The target was a CZB domain-containing protein from a Polyangiaceae bacterium.

Target sequence: MKVDDAIAAHSKWKQRLKAYVDGSSKEKLSCDVVGKDDQCDLGRWLHSNDAKKLGAKAAELIPAHAEFHRCAADIVRCADHGKKAEAESKLAMGKDFSVVSAKVVTMLSALRAIMP

Starting nanobody, numbered sequentially along the chain: QVQLVESGGGSVQAGGSLRLSCAASGNTVSSYDMGWFRQAPGKEREGVAALSSGGGYTYYADSVKGRFTVSLDNAKNTVYLQMNSLKPEDTALYYCAADEPGFDGFELLYNPDYYWGQGTQVTVSA

The predicted pose of the binder on its target:
Amino acid sequence: MKVDDAIAAHSKWKQRLKAYVDGSSKEKLSCDVVGKDDQCDLGRWLHSNDAKKLGAKAAELIPAHAEFHRCAADIVRCADHGKKAEAESKLAMGKDFSVVSAKVVTMLSALRAIMP
Amino acid sequence: QVQLVESGGGSVQAGGSLRLSCAASGNTVSSYDMGWFRQAPGKEREGVAALSSGGGYTYYADSVKGRFTVSLDNAKNTVYLQMNSLKPEDTALYYCAADEPGFDGFELLYNPDYYWGQGTQVTVSA
């Protein structure tokens, strides 16, 4: 798993969610799929033996990454139930999703420093 | 720009098997996130199986897990969907899709902006 690829993928989610919430996205998002932390390459890697060998830095990323997916799913759920203003609030700078997204990217950057 | 052509569809009795092929041209299939989607009459197009370009991970819808397998043949620039233990509810028009590599594991999520083939019909009779 290349950490820069994981950073790029997870960094795009804010724009994807914003487009979904404002109705400009053509994507059909599912909160059930988006909320699963094992439906992306990073999630699959985090539960692998290779990640376990990296110790605490990989282990602490697991709950942060799961929270990332939960926050994203909450935004999709809000948008699908017509709660656009609530979804926009959850996406705002310094709020739920933006905070956990920055945390995941920071932890991935730290993880890159100890990877072979 | 990548172009995709599906083949291998047909009619089969329940319990049977089919292998779908998605031949790519205009670019290398391994450079894309690749997915298989299906659309039954009166239903929305849904993701079935996907293969990520970066990690080589595969993803499956719960309804097909254990029965379908996605794979890649780089030499033939082709993605396959092996479908075993077919059920009547698997009847659908099956589409191959490619996405620019975004390294996102949500390739089962429908996006009309993917590169799409024309589809191949699979019909499973009871």
């Amino acid at each position: 798993m290349k950490v820069d690829d994981a950073i790029a993928a997870h960094s795009k989610w804010k724009q994807r969610l914003k487009a979904y919430v404002d109705g400009s996205s053509k994507e059909k998002l599912s909160c059930d799929v988006v909320g699963k932390d094992d439906q992306c390459d990073l999630g699959r890697w985090l539960h692998s033996n290779d990640a376990k060998k990296l110790g605490a830095k990989a282990a602490e990323l697991i709950p942060a990454h799961a929270e990332f997916h939960r926050c994203a799913a909450d935004i999709v759920r809000c948008a699908d139930h017509g709660k656009k203003a609530e979804a926009e609030s959850k996406l705002a700078m310094g709020k739920d999703f933006s905070v956990v997204s920055a945390k995941v990217v920071t932890m991935l950057s730290a993880l890159r420093a100890i990877m072979p | 720009q990548v172009q995709l052509v599906e083949s291998g569809g047909g009619s089969v009795q329940a319990g049977g098997s089919l292998r779908l092929s998605c031949a790519a041209s205009g670019n290398t299939v391994s450079s894309y996130d690749m997915g298989w989607f299906r659309q039954a009459p009166g239903k929305e197009r849904e993701g079935v199986a996907a293969l990520s370009s970066g990690g080589g991970y595969t993803y499956y819808a719960d309804s097909v897990k254990g029965r379908f397998t996605v794979s890649l043949d780089n030499a033939k620039n082709t993605v396959y969907l092996q479908m075993n233990s077919l059920k009547p509810e698997d009847t659908a028009l099956y589409y191959c899709a490619a996405d620019e590599p975004g390294f996102d594991g949500f390739e089962l999520l429908y996006n009309p902006d993917y590169y799409w083939g024309q589809g191949t019909q699979v019909t499973v009779s009871a």

All structures and binding effects described here were predicted, and none were measured.

## Candidate 1

G105Q and Y110M, in the binder's CDR3, were flagged for a possible loss of predicted affinity. G105 had grazed target Q39, C40 and D41, while Y110 had rested against target K28, their backbones hydrogen bonded. Glutamine may have crowded the loop, but the candidate could not be placed reliably, leaving the cause open. The starting design remained the running best.

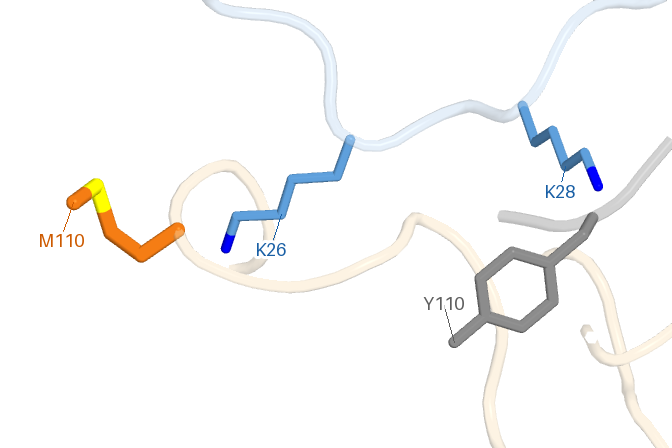
Y110M near target K26 and K28, overlaid on the earlier pose, with the old side chain gray, the new one orange and target residues blue. Each close-up shows one of several predicted models, with close polar atoms joined by dashes; only those that persist from model to model count as bonds in the text.

## Candidate 2

Relative to the running best, Y57V, L109I and Y110K were predicted to bind worse. In CDR2, Y57 had lain against target D41 and R44, and in CDR3, L109 had met target L29 and V33. No dependable pose emerged. Valine's shorter reach, or repulsion between the new lysine and target K28, could have contributed.

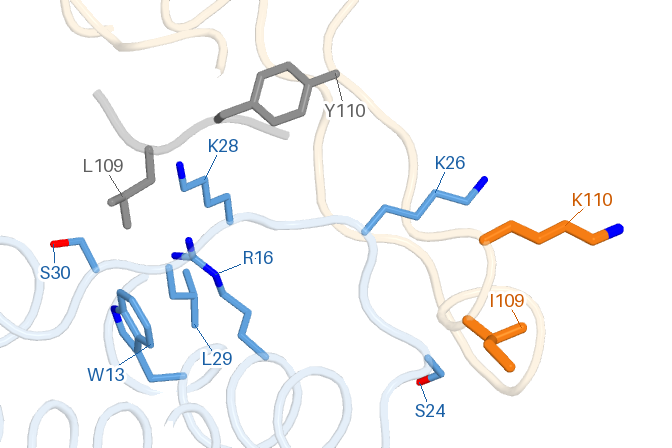
L109I and Y110K overlaid on the earlier pose, near target K28, L29 and S30.

## Candidate 3

Once E107L, L109M and Y110M were made in CDR3, the modelled interaction was strengthened. M109 kept leucine's contacts with target L29 and V33 and also reached V34, suggesting that a long, flexible side chain suited this hydrophobic patch. M110 preserved both the packing and the backbone hydrogen bond with target K28. Binder position 107 had no lasting contact before or after. No single mutation could be credited, and all three entered the running best.

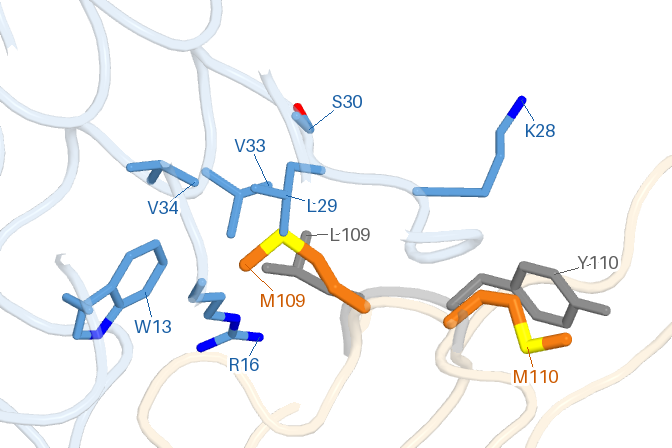
L109M and Y110M beside target K28, L29, V33 and V34.

## Candidate 4

Y59R, G105Y and P112D drew a flag for a possible large loss of predicted affinity. Y59, in CDR2, had nestled against target Q39, C40 and R44, hydrogen bonding to D41 and to the backbones of C40 and D41. Arginine put a positive charge near target R44, while the CDR3 mutations added bulk near target Q39 and removed the proline touching K26. Any of these might explain why no convincing complex formed in the model.

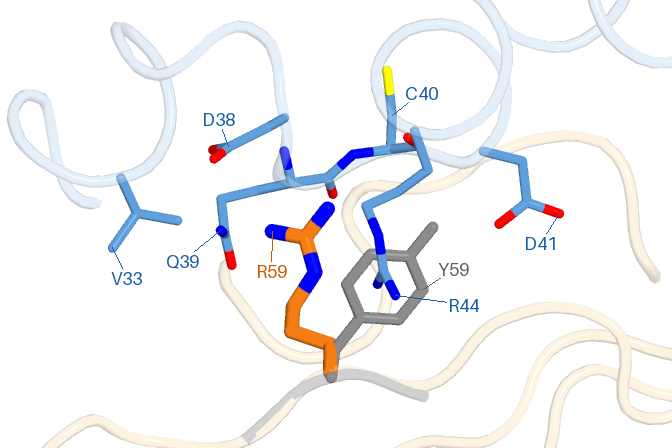
Y59R overlaid on the earlier pose, near target Q39, C40, D41 and R44.

## Candidate 5

Compared with the running best, Y59E and F103H were expected to bind far worse. Glutamate removed the Y59 ring and introduced a negative charge near target D41. In CDR3, histidine replaced a phenylalanine that by then leaned on target K12. The pose was uncertain, but poor results with either charge at binder position 59 hinted that tyrosine's shape and hydrogen bonding mattered.

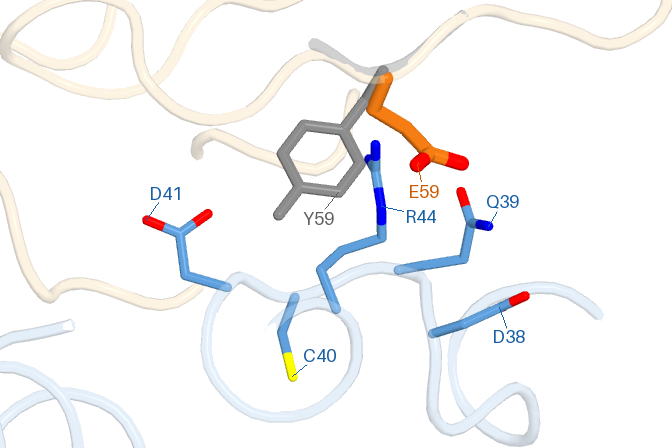
Y59E overlaid on the earlier pose, near target Q39, C40, D41 and R44.

## Candidate 6

With Y57F, M109L and M110Y in place, the predicted interaction was severely undermined. Y57, which had touched target D41, R44 and W45, lost its hydroxyl, and binder positions 109 and 110 reverted to their starting residues. No reliable pose resulted. The old contacts did not explain so large a drop, since the starting design had accommodated both L109 and Y110.

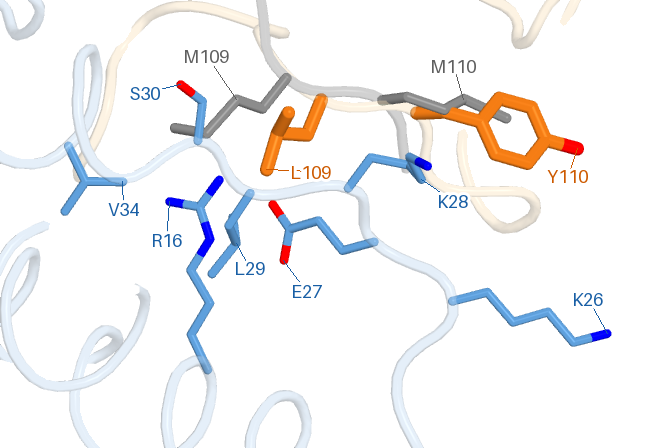
M109L and M110Y overlaid on the earlier pose, near target K28, L29 and V34.

## Candidate 7

The flag on Y57R and F103I was a possible steep fall in predicted affinity. Both removed aromatic rings, one lying against target D41, R44 and W45, the other against target K12. The candidate had no trustworthy placement. Arginine could in principle pair with D41, but repulsion from R44 or lost ring packing may have outweighed that.

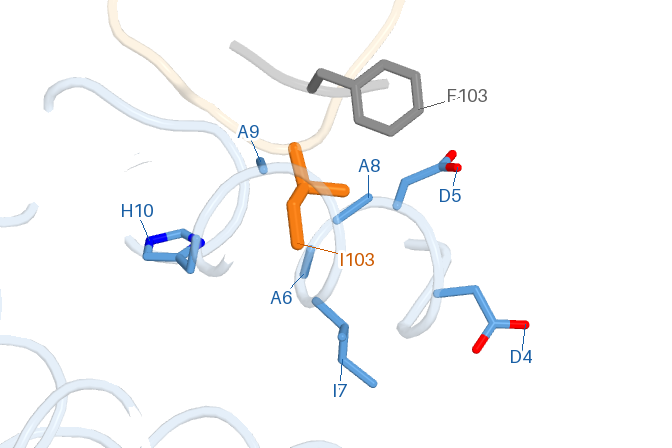
F103I overlaid on the earlier pose, near target D5, A8 and A9.

## Candidate 8

Relative to the running best, D104G and F106T in CDR3 probably bound better, according to the prediction. G104 gave up aspartate's salt bridge to target R16 and only brushed C40 and D41. F106 had contacted target W13, V33, V34, Q39 and H69, whereas T106 met W13 and R16. Binder Y59 also lost its hydrogen bond to the target C40 backbone. These contacts did not explain the gain, though smaller residues may have let the loop settle differently. Both mutations were carried forward.

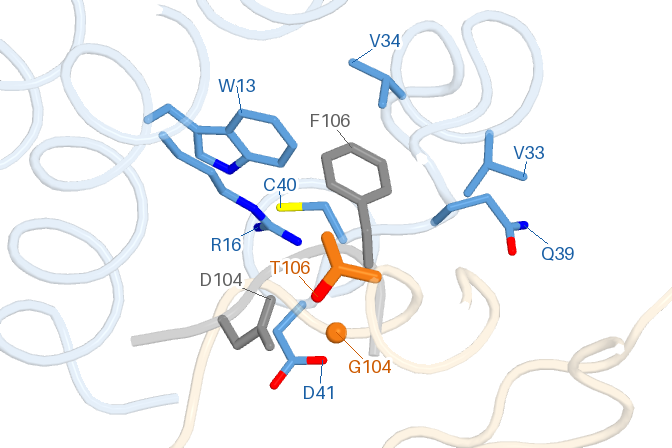
D104G and F106T among target W13, R16, V33, V34 and Q39.

## Candidate 9

Once G55N and Y57L were made in CDR2, the computed interaction was weakened. N55 formed a hydrogen bond to target D41, which glycine had only skimmed, and L57 still touched target D41 and R44. The contacts thus gave no clear reason. Losing glycine's flexibility or tyrosine's flat ring may have cost more than the new bond supplied.

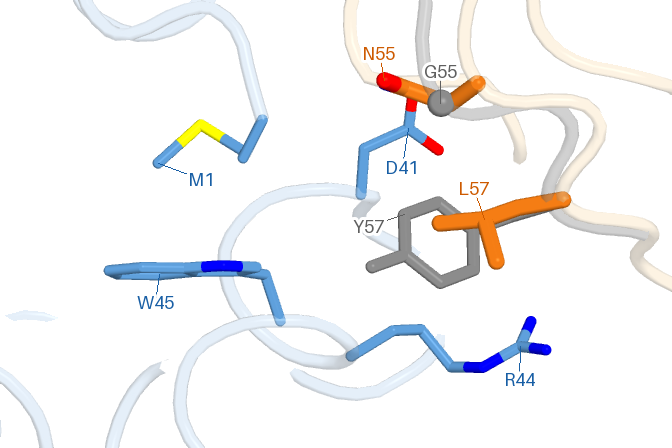
G55N and Y57L beside target D41, R44 and W45.

## Candidate 10

T58D and Y59N, in CDR2, were flagged for a possible large drop in predicted affinity. T58 had hydrogen bonded to target R44 through its backbone, which aspartate could in principle also do. Asparagine, however, was probably too short to reproduce tyrosine's contacts with target Q39, C40, D41 and R44. The pose was too uncertain to tell.

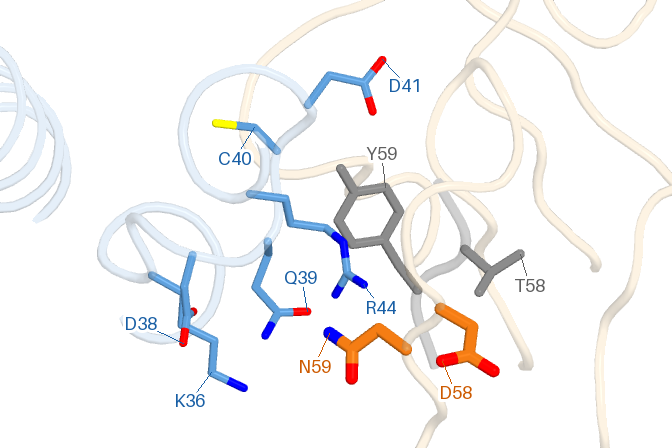
T58D and Y59N near target Q39, C40, D41 and R44.

## Candidate 11

Against the running best, T58D and G102P were predicted to bind better. D58 kept the backbone hydrogen bond to target R44 and added a salt bridge with it. In CDR3, G102 had scarcely reached target A9, but P102 sat against D5 and A8 and made a backbone hydrogen bond to K12, perhaps also stiffening the loop. Binder Y59 regained its bond to the target C40 backbone. Both mutations joined the running best, pointing to Y59N as the likelier problem in candidate 10.

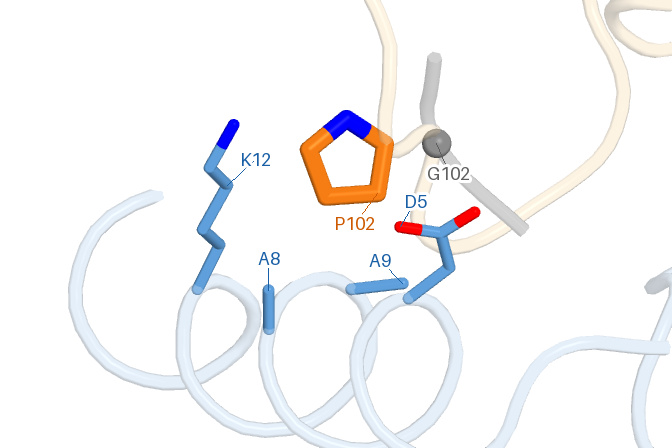
G102P beside target D5, A8, A9 and K12.

## Candidate 12

After Y59N and L108Q were introduced, the modelled interaction was badly undermined, and no credible pose remained. L108, in CDR3, had only grazed target Q39, whereas Y59 had been closely engaged with target Q39, C40, D41 and R44. Losing the tyrosine was again a plausible cause, although it was not tested alone.

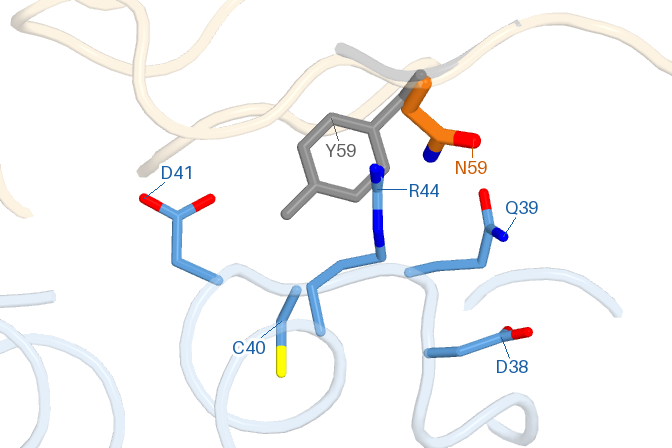
Y59N overlaid on the earlier pose, near target Q39, C40, D41 and R44.

## Candidate 13

L108Q and M109L raised a flag for a possible major loss of predicted affinity. M109 had spanned target L29, S30, V33 and V34, and leucine may have covered less of that patch. Alternatively, L108 may have supported the loop despite its slight target contact, which would also bear on candidate 12. Without a dependable pose, neither explanation could be confirmed.

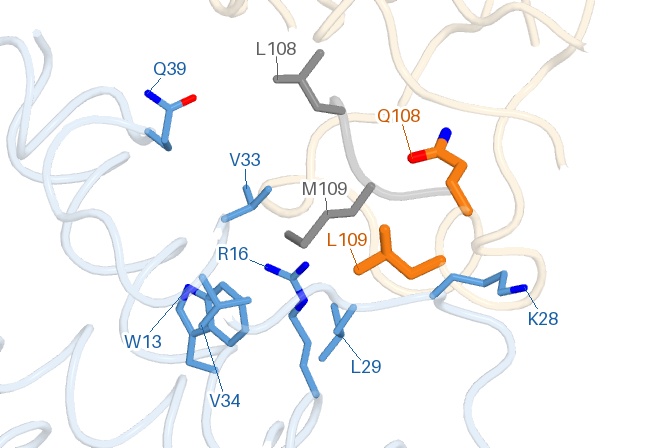
L108Q and M109L overlaid on the earlier pose, near target L29, V33, V34 and Q39.

## Candidate 14

Relative to the running best, S52Y and G104I were expected to bind much worse. S52, in CDR2, had hydrogen bonded to target D41, and the G104 backbone had come to bond with target W13. The candidate could not be positioned with confidence. Both mutations put bulky side chains where small residues had approached the target closely, so crowding was plausible.

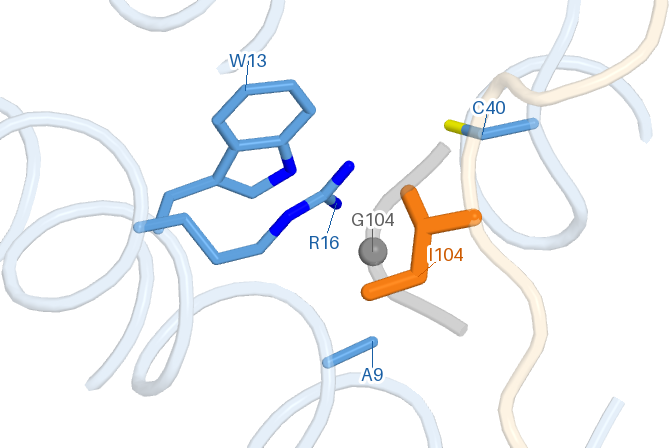
G104I overlaid on the earlier pose, near target A9, W13, R16 and C40.

## Candidate 15

Once F103L, L108I and M110I were made, the predicted interaction was greatly weakened, and the pose became unreliable. F103 had only lightly touched target A9 and R16, as L108 had Q39, while M110 had held the backbone bond and packing with target K28. Isoleucine branches close to the backbone and may have distorted CDR3, though the contacts could not establish this.

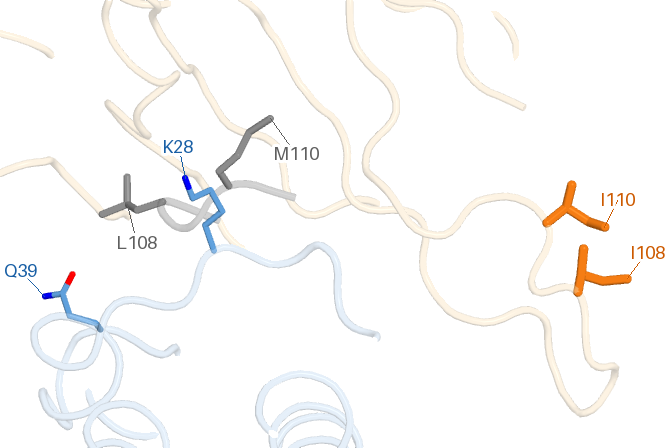
L108I and M110I overlaid on the earlier pose, near target K28 and Q39.

## The resulting design

Candidate 11 was the best overall, with a confidently modelled interface and far better predicted binding than the start. It carried T58D, G102P, D104G, F106T, E107L, L109M and Y110M.

Final sequence: QVQLVESGGGSVQAGGSLRLSCAASGNTVSSYDMGWFRQAPGKEREGVAALSSGGGYDYYADSVKGRFTVSLDNAKNTVYLQMNSLKPEDTALYYCAADEPPFGGTLLMMNPDYYWGQGTQVTVSA

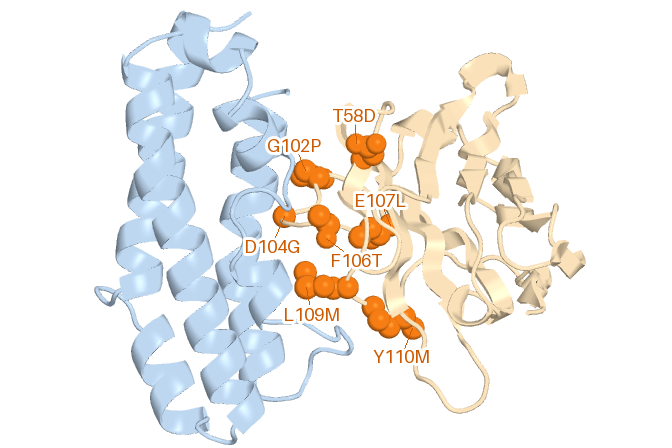
The final complex, with the target pale blue, the binder pale orange and side chains that differ from the start as orange spheres.

## What the predictions favored

In CDR2, the predictions favored tyrosines at 57 and 59 against the target surface from Q39 to W45, a small hydrogen-bonding serine at 52 facing target D41, and aspartate at 58 paired with target R44.

In CDR3, they favored proline at 102 against target D5 and A8, glycine at 104 bonded to target W13, and threonine at 106, which ended up sharing a backbone hydrogen bond with target Q39. Flexible methionine suited 109, over target L29, V33 and V34, and 110, beside target K28. At the edge, binder N111 and P112 met target E27 and K26, while binder D113 and framework E44 formed salt bridges with target K26 and K28, respectively.

The predictions argued against replacing either CDR2 tyrosine, adding bulk at binder positions 52, 104 or 105, or changing L108 merely because it made little contact. Since mutations were always tested together, these preferences were inferences from combinations.